# Mutating a minibinder against a COQ10 START domain protein

## The starting design

The starting design is an 81-residue minibinder that rests its β-strands against strands of its target, the coenzyme Q-binding protein COQ10 START domain-containing protein from an Armatimonadota bacterium.

Target sequence: MPRIRASIDIHAPIEHVYAFCTNPLNMPRIFPRDVTVEVMKEPVQPLQAGAEIVLRFQRGPVSCIWESLVTACEPLFLFEDIQVRGPMKRWLSRHYFEKITEGTRVLHVIDYQFHFGALGRICGLMAVDPILRGIFNHAHRATKEVCEQDWRAQESGAGR

Starting binder sequence: MPPAPPDIDDIVDRIREHAGDDDMEDVIRDIREEYGSDVQVFQKGNKIYVRYLDDGEFRYLIIDLDDDDVEEFYDPPRRRR

Here is the predicted structure of the unmutated complex.
Amino acid sequence: MPRIRASIDIHAPIEHVYAFCTNPLNMPRIFPRDVTVEVMKEPVQPLQAGAEIVLRFQRGPVSCIWESLVTACEPLFLFEDIQVRGPMKRWLSRHYFEKITEGTRVLHVIDYQFHFGALGRICGLMAVDPILRGIFNHAHRATKEVCEQDWRAQESGAGR
Amino acid sequence: MPPAPPDIDDIVDRIREHAGDDDMEDVIRDIREEYGSDVQVFQKGNKIYVRYLDDGEFRYLIIDLDDDDVEEFYDPPRRRR
Repeated sequence: MPRIRASIDIHAPIEHVYAFCTNPLNMPRIFPRDVTVEVMKEPVQPLQAGAEIVLRFQRGPVSCIWESLVTACEPLFLFEDIQVRGPMKRWLSRHYFEKITEGTRVLHVIDYQFHFGALGRICGLMAVDPILRGIFNHAHRATKEVCEQDWRAQESGAGR
Repeated sequence: MPPAPPDIDDIVDRIREHAGDDDMEDVIRDIREEYGSDVQVFQKGNKIYVRYLDDGEFRYLIIDLDDDDVEEFYDPPRRRR
């Protein structure tokens, strides 16, 4: 089963980073500009296991609905969700959070499978997988940048 | 002897036997009480998602109540990173 794995160090307190990463309203802010993300169903906050998040992704003329179920929510340690409806055959996303000296380390692990079976359709896998990995590489960099920017803005307001 | 892991075949059988019944909520509650935190069950429409502890790691299976298939959503390898 294919996996995306990223470790990012965010210069902000773990409480801020966890709240940022577990708020679906931040999803539109971290995706590449040619990917529009809408939150279709606003979840009850704070998120708990059993919560449902419904998103719409759009890129040019193509759009899809993505429904996620939160399967684990351990504040400041773990956030886990699966796709229950959407373009993937399988999708398991896990965020692990760890306090470090200069802020917070987030480990994001995604296990996924496309509908084209294992690798029976080589063209589909070779074209779609690099696009997916590129989108999430961007999203991980943007998560760090936006999360840190929000924290710095909050510090400036609070320090006054 | 160490205790056996959750009896997944029994869980699947109990859930499938009550497909289309209005007592599915009771079946799920009984399963949750029997296994505690080792088994979590979520119903979303006509699908039942079972998250279960096996050999120190959580695994998933999906029971489609409209179909005879049970689909395993296999977790990553048991080793830590």

All structures here are computed, so every effect on binding is a prediction rather than a measurement.

On the binder's first strand, F42 covers target A49, G50, L69 and T71, while K44 forms salt bridges with target E52 and E67. On the second, Y49 lies on the target's hydrophobic L69, I82 and V84, and R51 pairs with target E80. Y60, on the third, hydrogen bonds to target T71 and E80 and touches L92. The fourth strand holds target R90 through a salt bridge from E71 and a backbone hydrogen bond from E72. In the binder's following loop, F73 meets target R90, W91 and L92.

Each round mutates the current lead, the best binder so far.

## Round 1: F42H/Y49I/Y60Q

The F42H/Y49I/Y60Q variant is predicted to bind far worse than the starting design. Aromatic side chains that cover target L69, T71, I82 and L92 become smaller or more polar together. No reliable pose emerges, and this round alone cannot assign the blame.

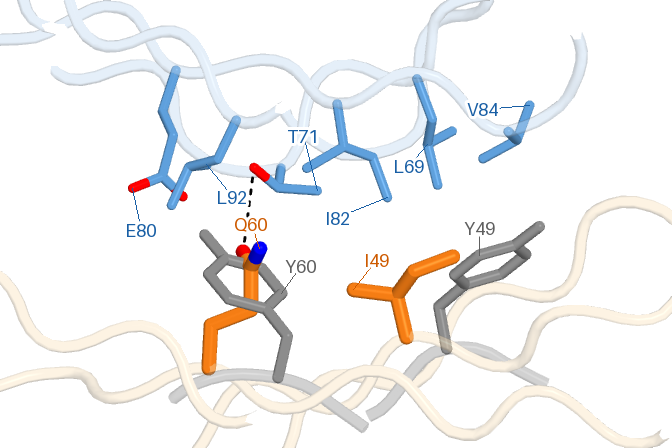
Binder mutations Y60Q and Y49I, with old side chains in gray, new ones in orange, and target L69, T71, E80, I82, V84 and L92 in blue. Throughout, dashed lines are the polar contacts of just the one model drawn; only those that persist from model to model count as bonds in the text.

## Round 2: Y60Q

Y60Q alone also comes out far behind in the prediction. The binder cannot be placed with confidence, so this mutation would suffice to explain round 1. Glutamine can hydrogen bond, which suggests that the missing ingredient is the rigid ring lying against target E80 and L92.

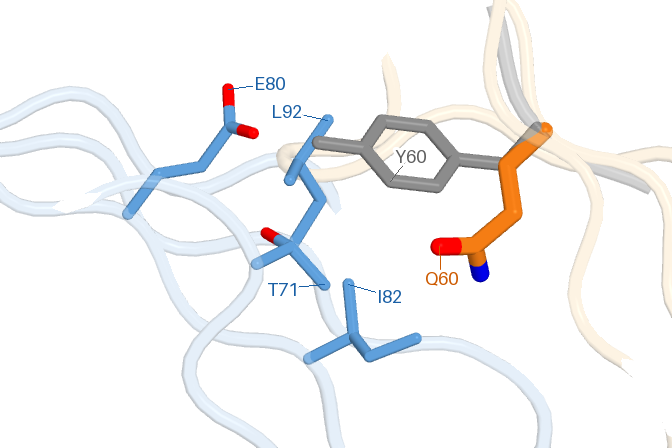
Y60Q laid onto the earlier pose, beside target T71, E80, I82 and L92.

## Round 3: Q43L

Q43L is predicted to be harmless but no improvement, and the lead stays. Neither side chain keeps contact with the target. Side chains alternate faces along a strand, so binder position 43 probably points away while its neighbors point into the interface.

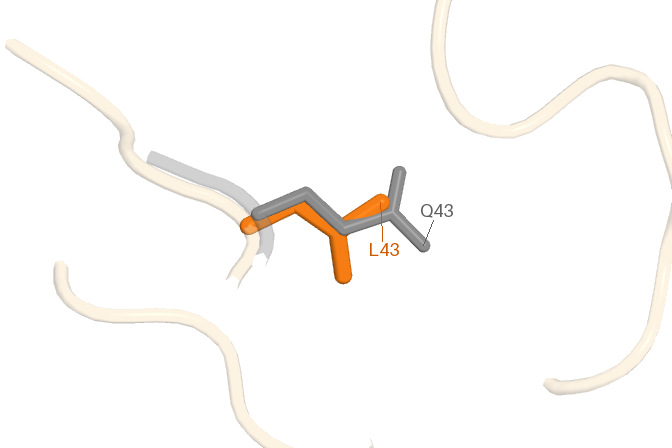
Q43L, with no target residue near enough to draw.

## Round 4: E25D

With E25D, the prediction is essentially level, and the mutation is not kept. The shortened acid sits in the binder's second helix and, like the original, has no stable target partner. Binder F73 loses contact with target L92 at no evident cost.

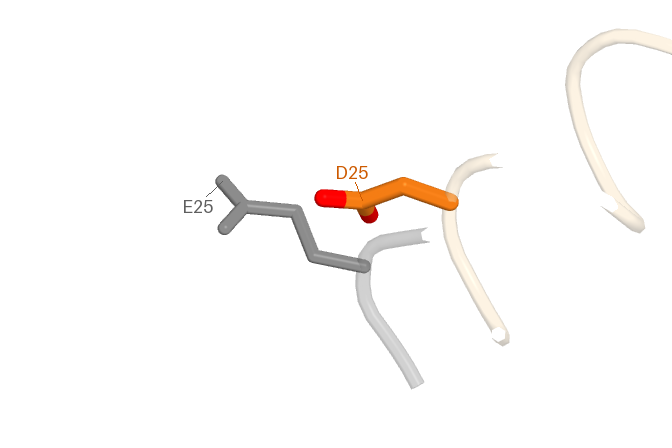
E25D, with no target residue in drawing range.

## Round 5: F42L/K44R/R81K

The predicted effect of F42L/K44R/R81K is neutral, leaving the lead unchanged. Leucine gives up target A49 but still covers G50, L69 and T71. Arginine preserves the salt bridges to target E52 and E67, and binder residue 81 stays unengaged. Each replacement conserves hydrophobicity or charge, which may explain the tolerance.

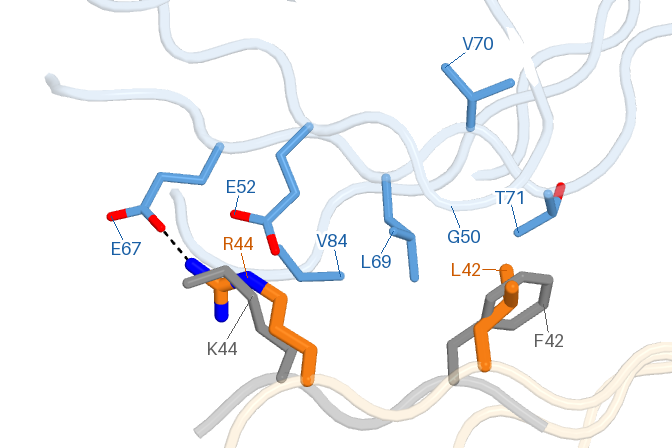
F42L and K44R with target G50, E52, E67, L69, T71 and V84.

## Round 6: R51L/F73Y/P77D

R51L/F73Y/P77D underperforms in silico and yields no dependable pose. Leucine cannot reproduce the salt bridge from binder R51 to target E80, a plausible cost. However, the binder's loop also gains a hydroxyl at position 73 and a charge at the previously unengaged position 77, so the cause remains open.

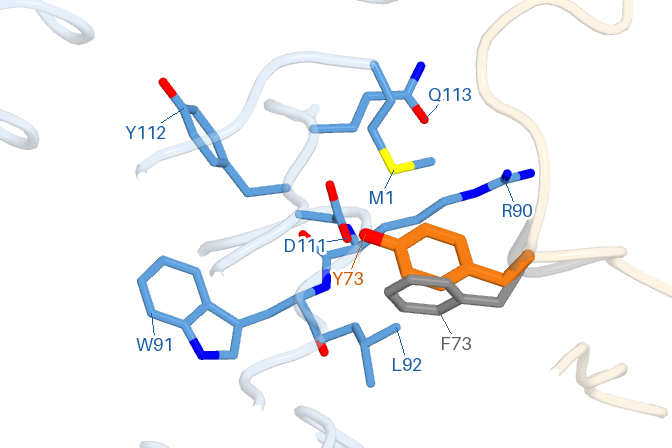
F73Y laid onto the earlier pose, near target M1, R90, W91, L92 and D111.

## Round 7: Y49W

Y49W is predicted to bind about as well as the lead and is not adopted. The larger ring keeps target I82 and V84 but loses L69, while binder Q40 gains a hydrogen bond to the backbone of target T71. Extra bulk appears to offer no net benefit on this patch.

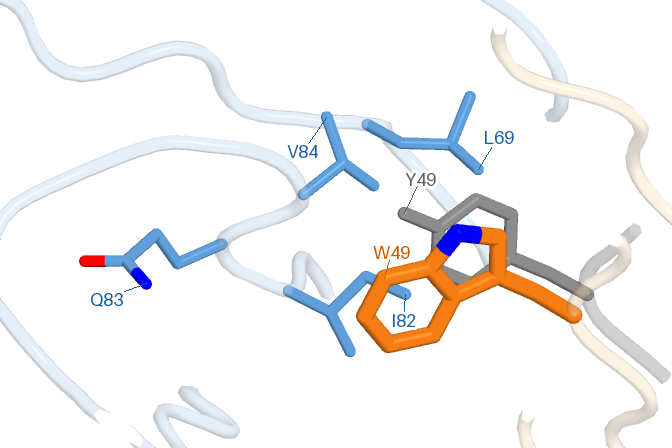
Y49W beside target L69, I82, Q83 and V84.

## Round 8: Q43L/Y60H/D69E

Q43L/Y60H/D69E comes out ahead in the prediction and becomes the current lead. Histidine lets go of target T71 but retains the hydrogen bond to E80 and the contact with L92. Binder R51 now also packs against target E80.

Unlike glutamine, histidine combines a ring with a hydrogen bond donor, which may be why it fits. It is the only mutated residue in steady contact with the target, and Q43L alone is neutral, but nothing separates Y60H from D69E. The gain belongs to the set.

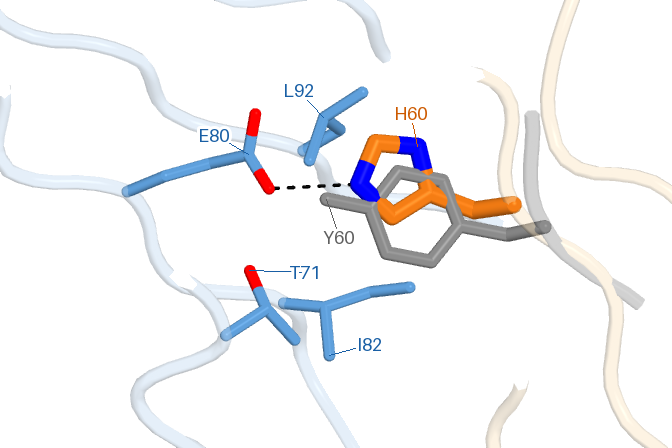
Y60H among target T71, E80, I82 and L92.

## Round 9: Y49L/H60Y/F73R

For Y49L/H60Y/F73R, the predicted effect is strongly negative, with no trustworthy pose. Tyrosine at binder position 60 is compatible with the starting pose, so suspicion falls more on the other mutations. In the lead, F73 touches target I82 and R90, and an arginine there might be repelled by R90. Y49L also removes a ring from the hydrophobic patch.

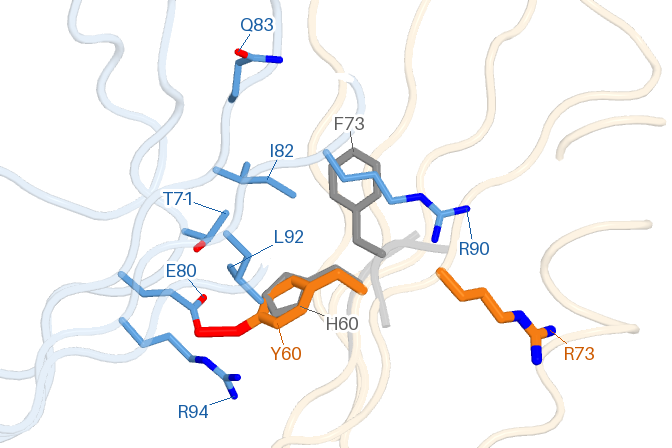
F73R and H60Y with target T71, E80, I82, R90, L92 and R94.

## Round 10: Q40N

Q40N outperforms the current lead in silico and is carried forward. The shorter amide on the binder's first strand trades a glancing contact with target T71 for one with A49, which hardly explains the gain. Farther away, binder F73 adds a backbone hydrogen bond to target R90, and binder Y74 reaches target M1. The loop may be seated better, although the link to the mutation is unclear.

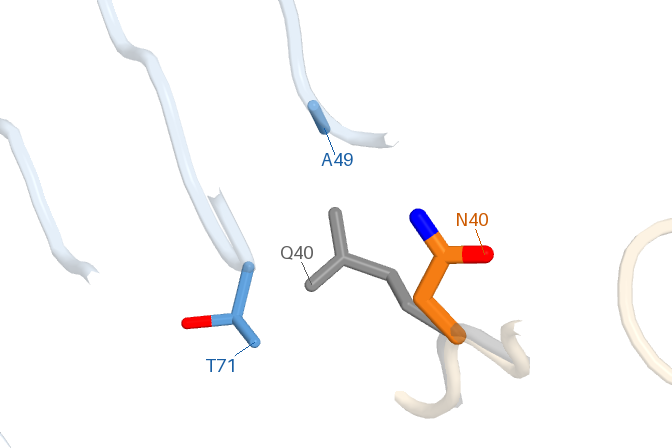
Q40N near target A49 and T71.

## Round 11: D7S/R29E/F73Y

D7S/R29E/F73Y is predicted to be harmful. Binder positions 7 and 29 have no lasting target contacts before or after. The lead's F73 nestles among target M1, I82, R90, W91, L92 and D111, whereas tyrosine keeps only R90. Binder Y74 also loses target D111, and binder K44 shifts from target V84 toward G50 and L69. A loosened loop could explain the result, but F73Y is not tested alone.

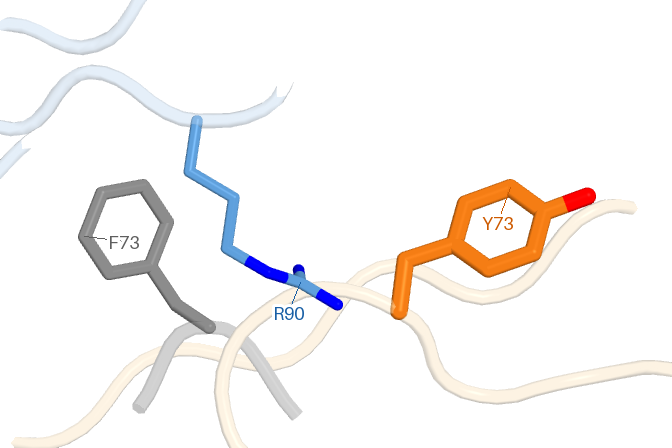
F73Y beside target R90, with the old binder laid onto the new pose.

## Round 12: F42Q

F42Q is predicted to bind worse than the lead. Glutamine still reaches target G50 and L69 but loses A49 and T71. Since leucine is tolerated in round 5, this surface seems to need hydrophobic coverage, though not necessarily a ring.

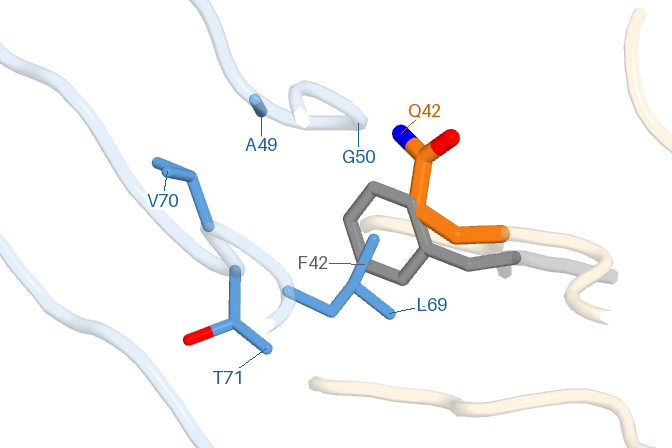
F42Q against target A49, G50, L69, V70 and T71.

## Round 13: F42T/F73H/Y74Q

F42T/F73H/Y74Q falls behind in the prediction. The small threonine touches only target L69. Histidine keeps the backbone hydrogen bond to target R90 without phenylalanine's packing, and glutamine merely brushes the target, losing the hydrogen bond to D111. Binder P76 moves against target M1 and D111, apparently too little to offset thinner packing at both sites.

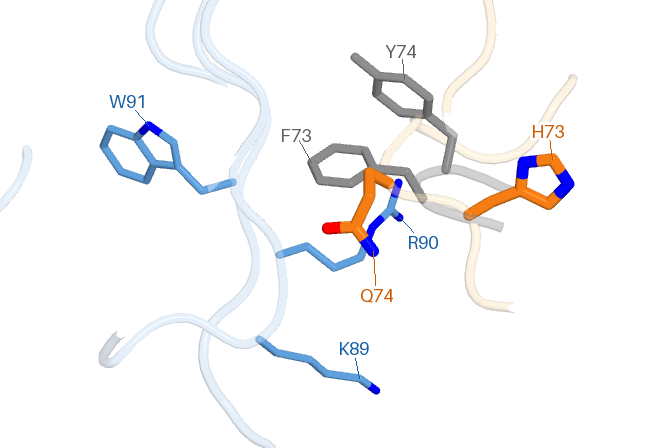
Y74Q and F73H near target K89, R90 and W91, with the old binder laid onto the new pose.

## Round 14: H60E

H60E underperforms by a wide margin in silico, and no convincing pose is found. The lead's histidine hydrogen bonds to target E80 and rests on L92. Glutamate removes the ring and would put a negative charge beside that acid, so repulsion and lost packing are both likely costs.

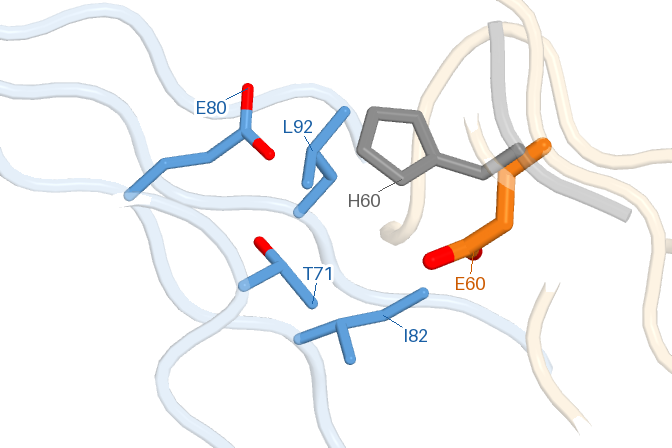
H60E laid onto the earlier pose, beside target T71, E80, I82 and L92.

## Round 15: Y49V/R51Y/E72Y

The Y49V/R51Y/E72Y variant is predicted to bind much worse, and its placement is uncertain. Binder R51 normally lies along target T71 and A72 and pairs with E80, a charge interaction that tyrosine cannot supply. Shrinking binder Y49 or replacing E72, whose backbone bonds to target R90, may also contribute.

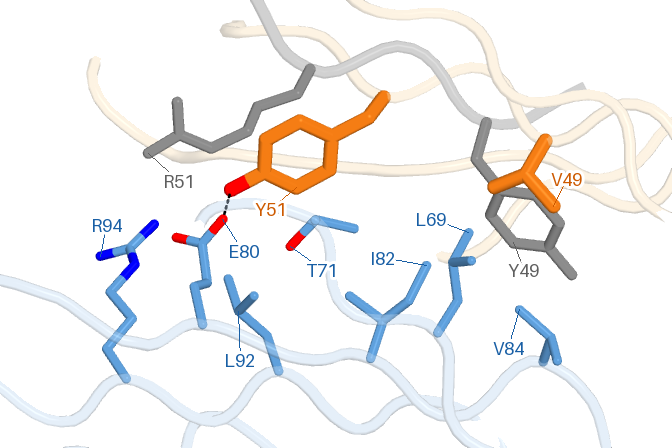
R51Y and Y49V with target L69, T71, E80, I82, V84, L92 and R94.

## Round 16: K44R/R51M/E71Q

K44R/R51M/E71Q has a large negative predicted effect and leaves no reliable pose to inspect. K44R is tolerated in round 5, making the other mutations likelier causes. They remove the charges needed for salt bridges to target E80 and R90, though their separate costs are unknown.

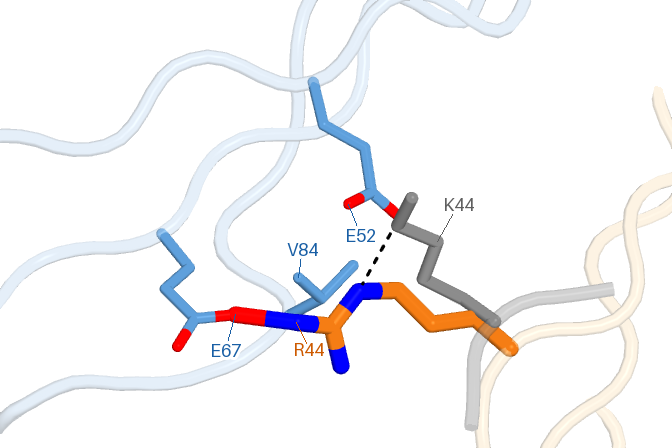
K44R beside target E52, E67 and V84.

## Round 17: K44H/Y49V/F73Y

K44H/Y49V/F73Y comes out about even in the prediction, so the lead stands. Histidine hydrogen bonds to target E52 and E67 in place of a salt bridge, and valine retains target L69 and I82. Tyrosine here packs against target I82, R90, W91 and L92, so F73Y does not always strip those contacts.

Binder Y74 loses its packing on target M1 and L92 and its hydrogen bond to D111. New interactions may compensate: binder K47 hydrogen bonds to the backbone of target V84, and binder I62 touches target I82.

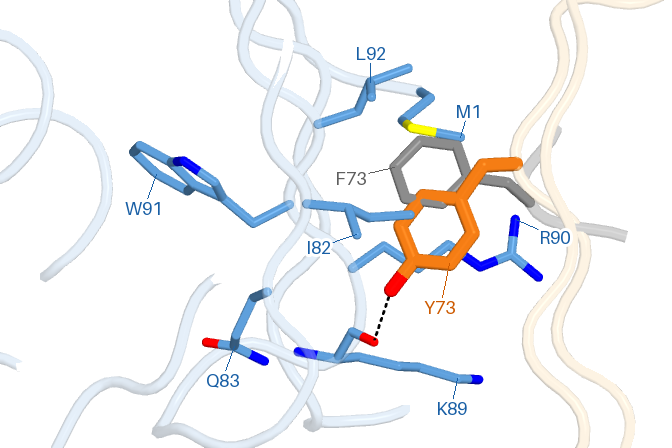
F73Y among target M1, I82, R90, W91 and L92.

## The final design

The best design is the lead from round 10, carrying Q40N/Q43L/Y60H/D69E. It is predicted to bind far better than the start, with moderate confidence in the modeled interface.

Final binder sequence: MPPAPPDIDDIVDRIREHAGDDDMEDVIRDIREEYGSDVNVFLKGNKIYVRYLDDGEFRHLIIDLDDDEVEEFYDPPRRRR

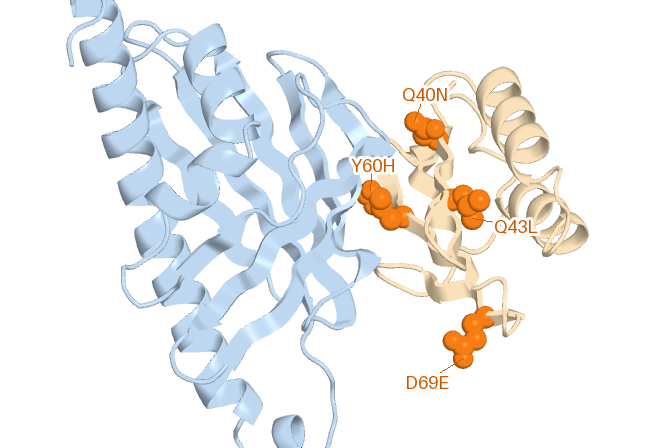
The final complex, with the target in pale blue, the binder in pale orange and side chains that differ from the start as orange spheres.

## What this target wants from a binder

The predictions are especially sensitive around target E80. At binder position 60 they favor a ring that can donate a hydrogen bond, with histidine in the best design, and they strongly disfavor glutamine and glutamate. Arginine at binder position 51 looks worth keeping, since every variant lacking it falls behind, although each carries other mutations too.

Along the binder's first two strands, the predictions favor a hydrophobic residue at 42, phenylalanine or leucine, over polar glutamine. Position 49 accepts tyrosine, tryptophan or, in one combination, valine against the patch around target I82. Binder position 44 accepts lysine, arginine or histidine, all able to partner target E52 and E67. Asparagine is favored over glutamine at binder position 40, for unclear reasons.

Around target R90, the favored design keeps a salt bridge from binder E71 and backbone hydrogen bonds from binder E72 and F73. Its aromatic F73 and Y74 cover target M1, L92 and D111, while tyrosine at 73 gives mixed results. On the evidence of combined mutations, the predictions argue against neutralizing binder E71 or replacing these loop rings with charged or smaller polar side chains.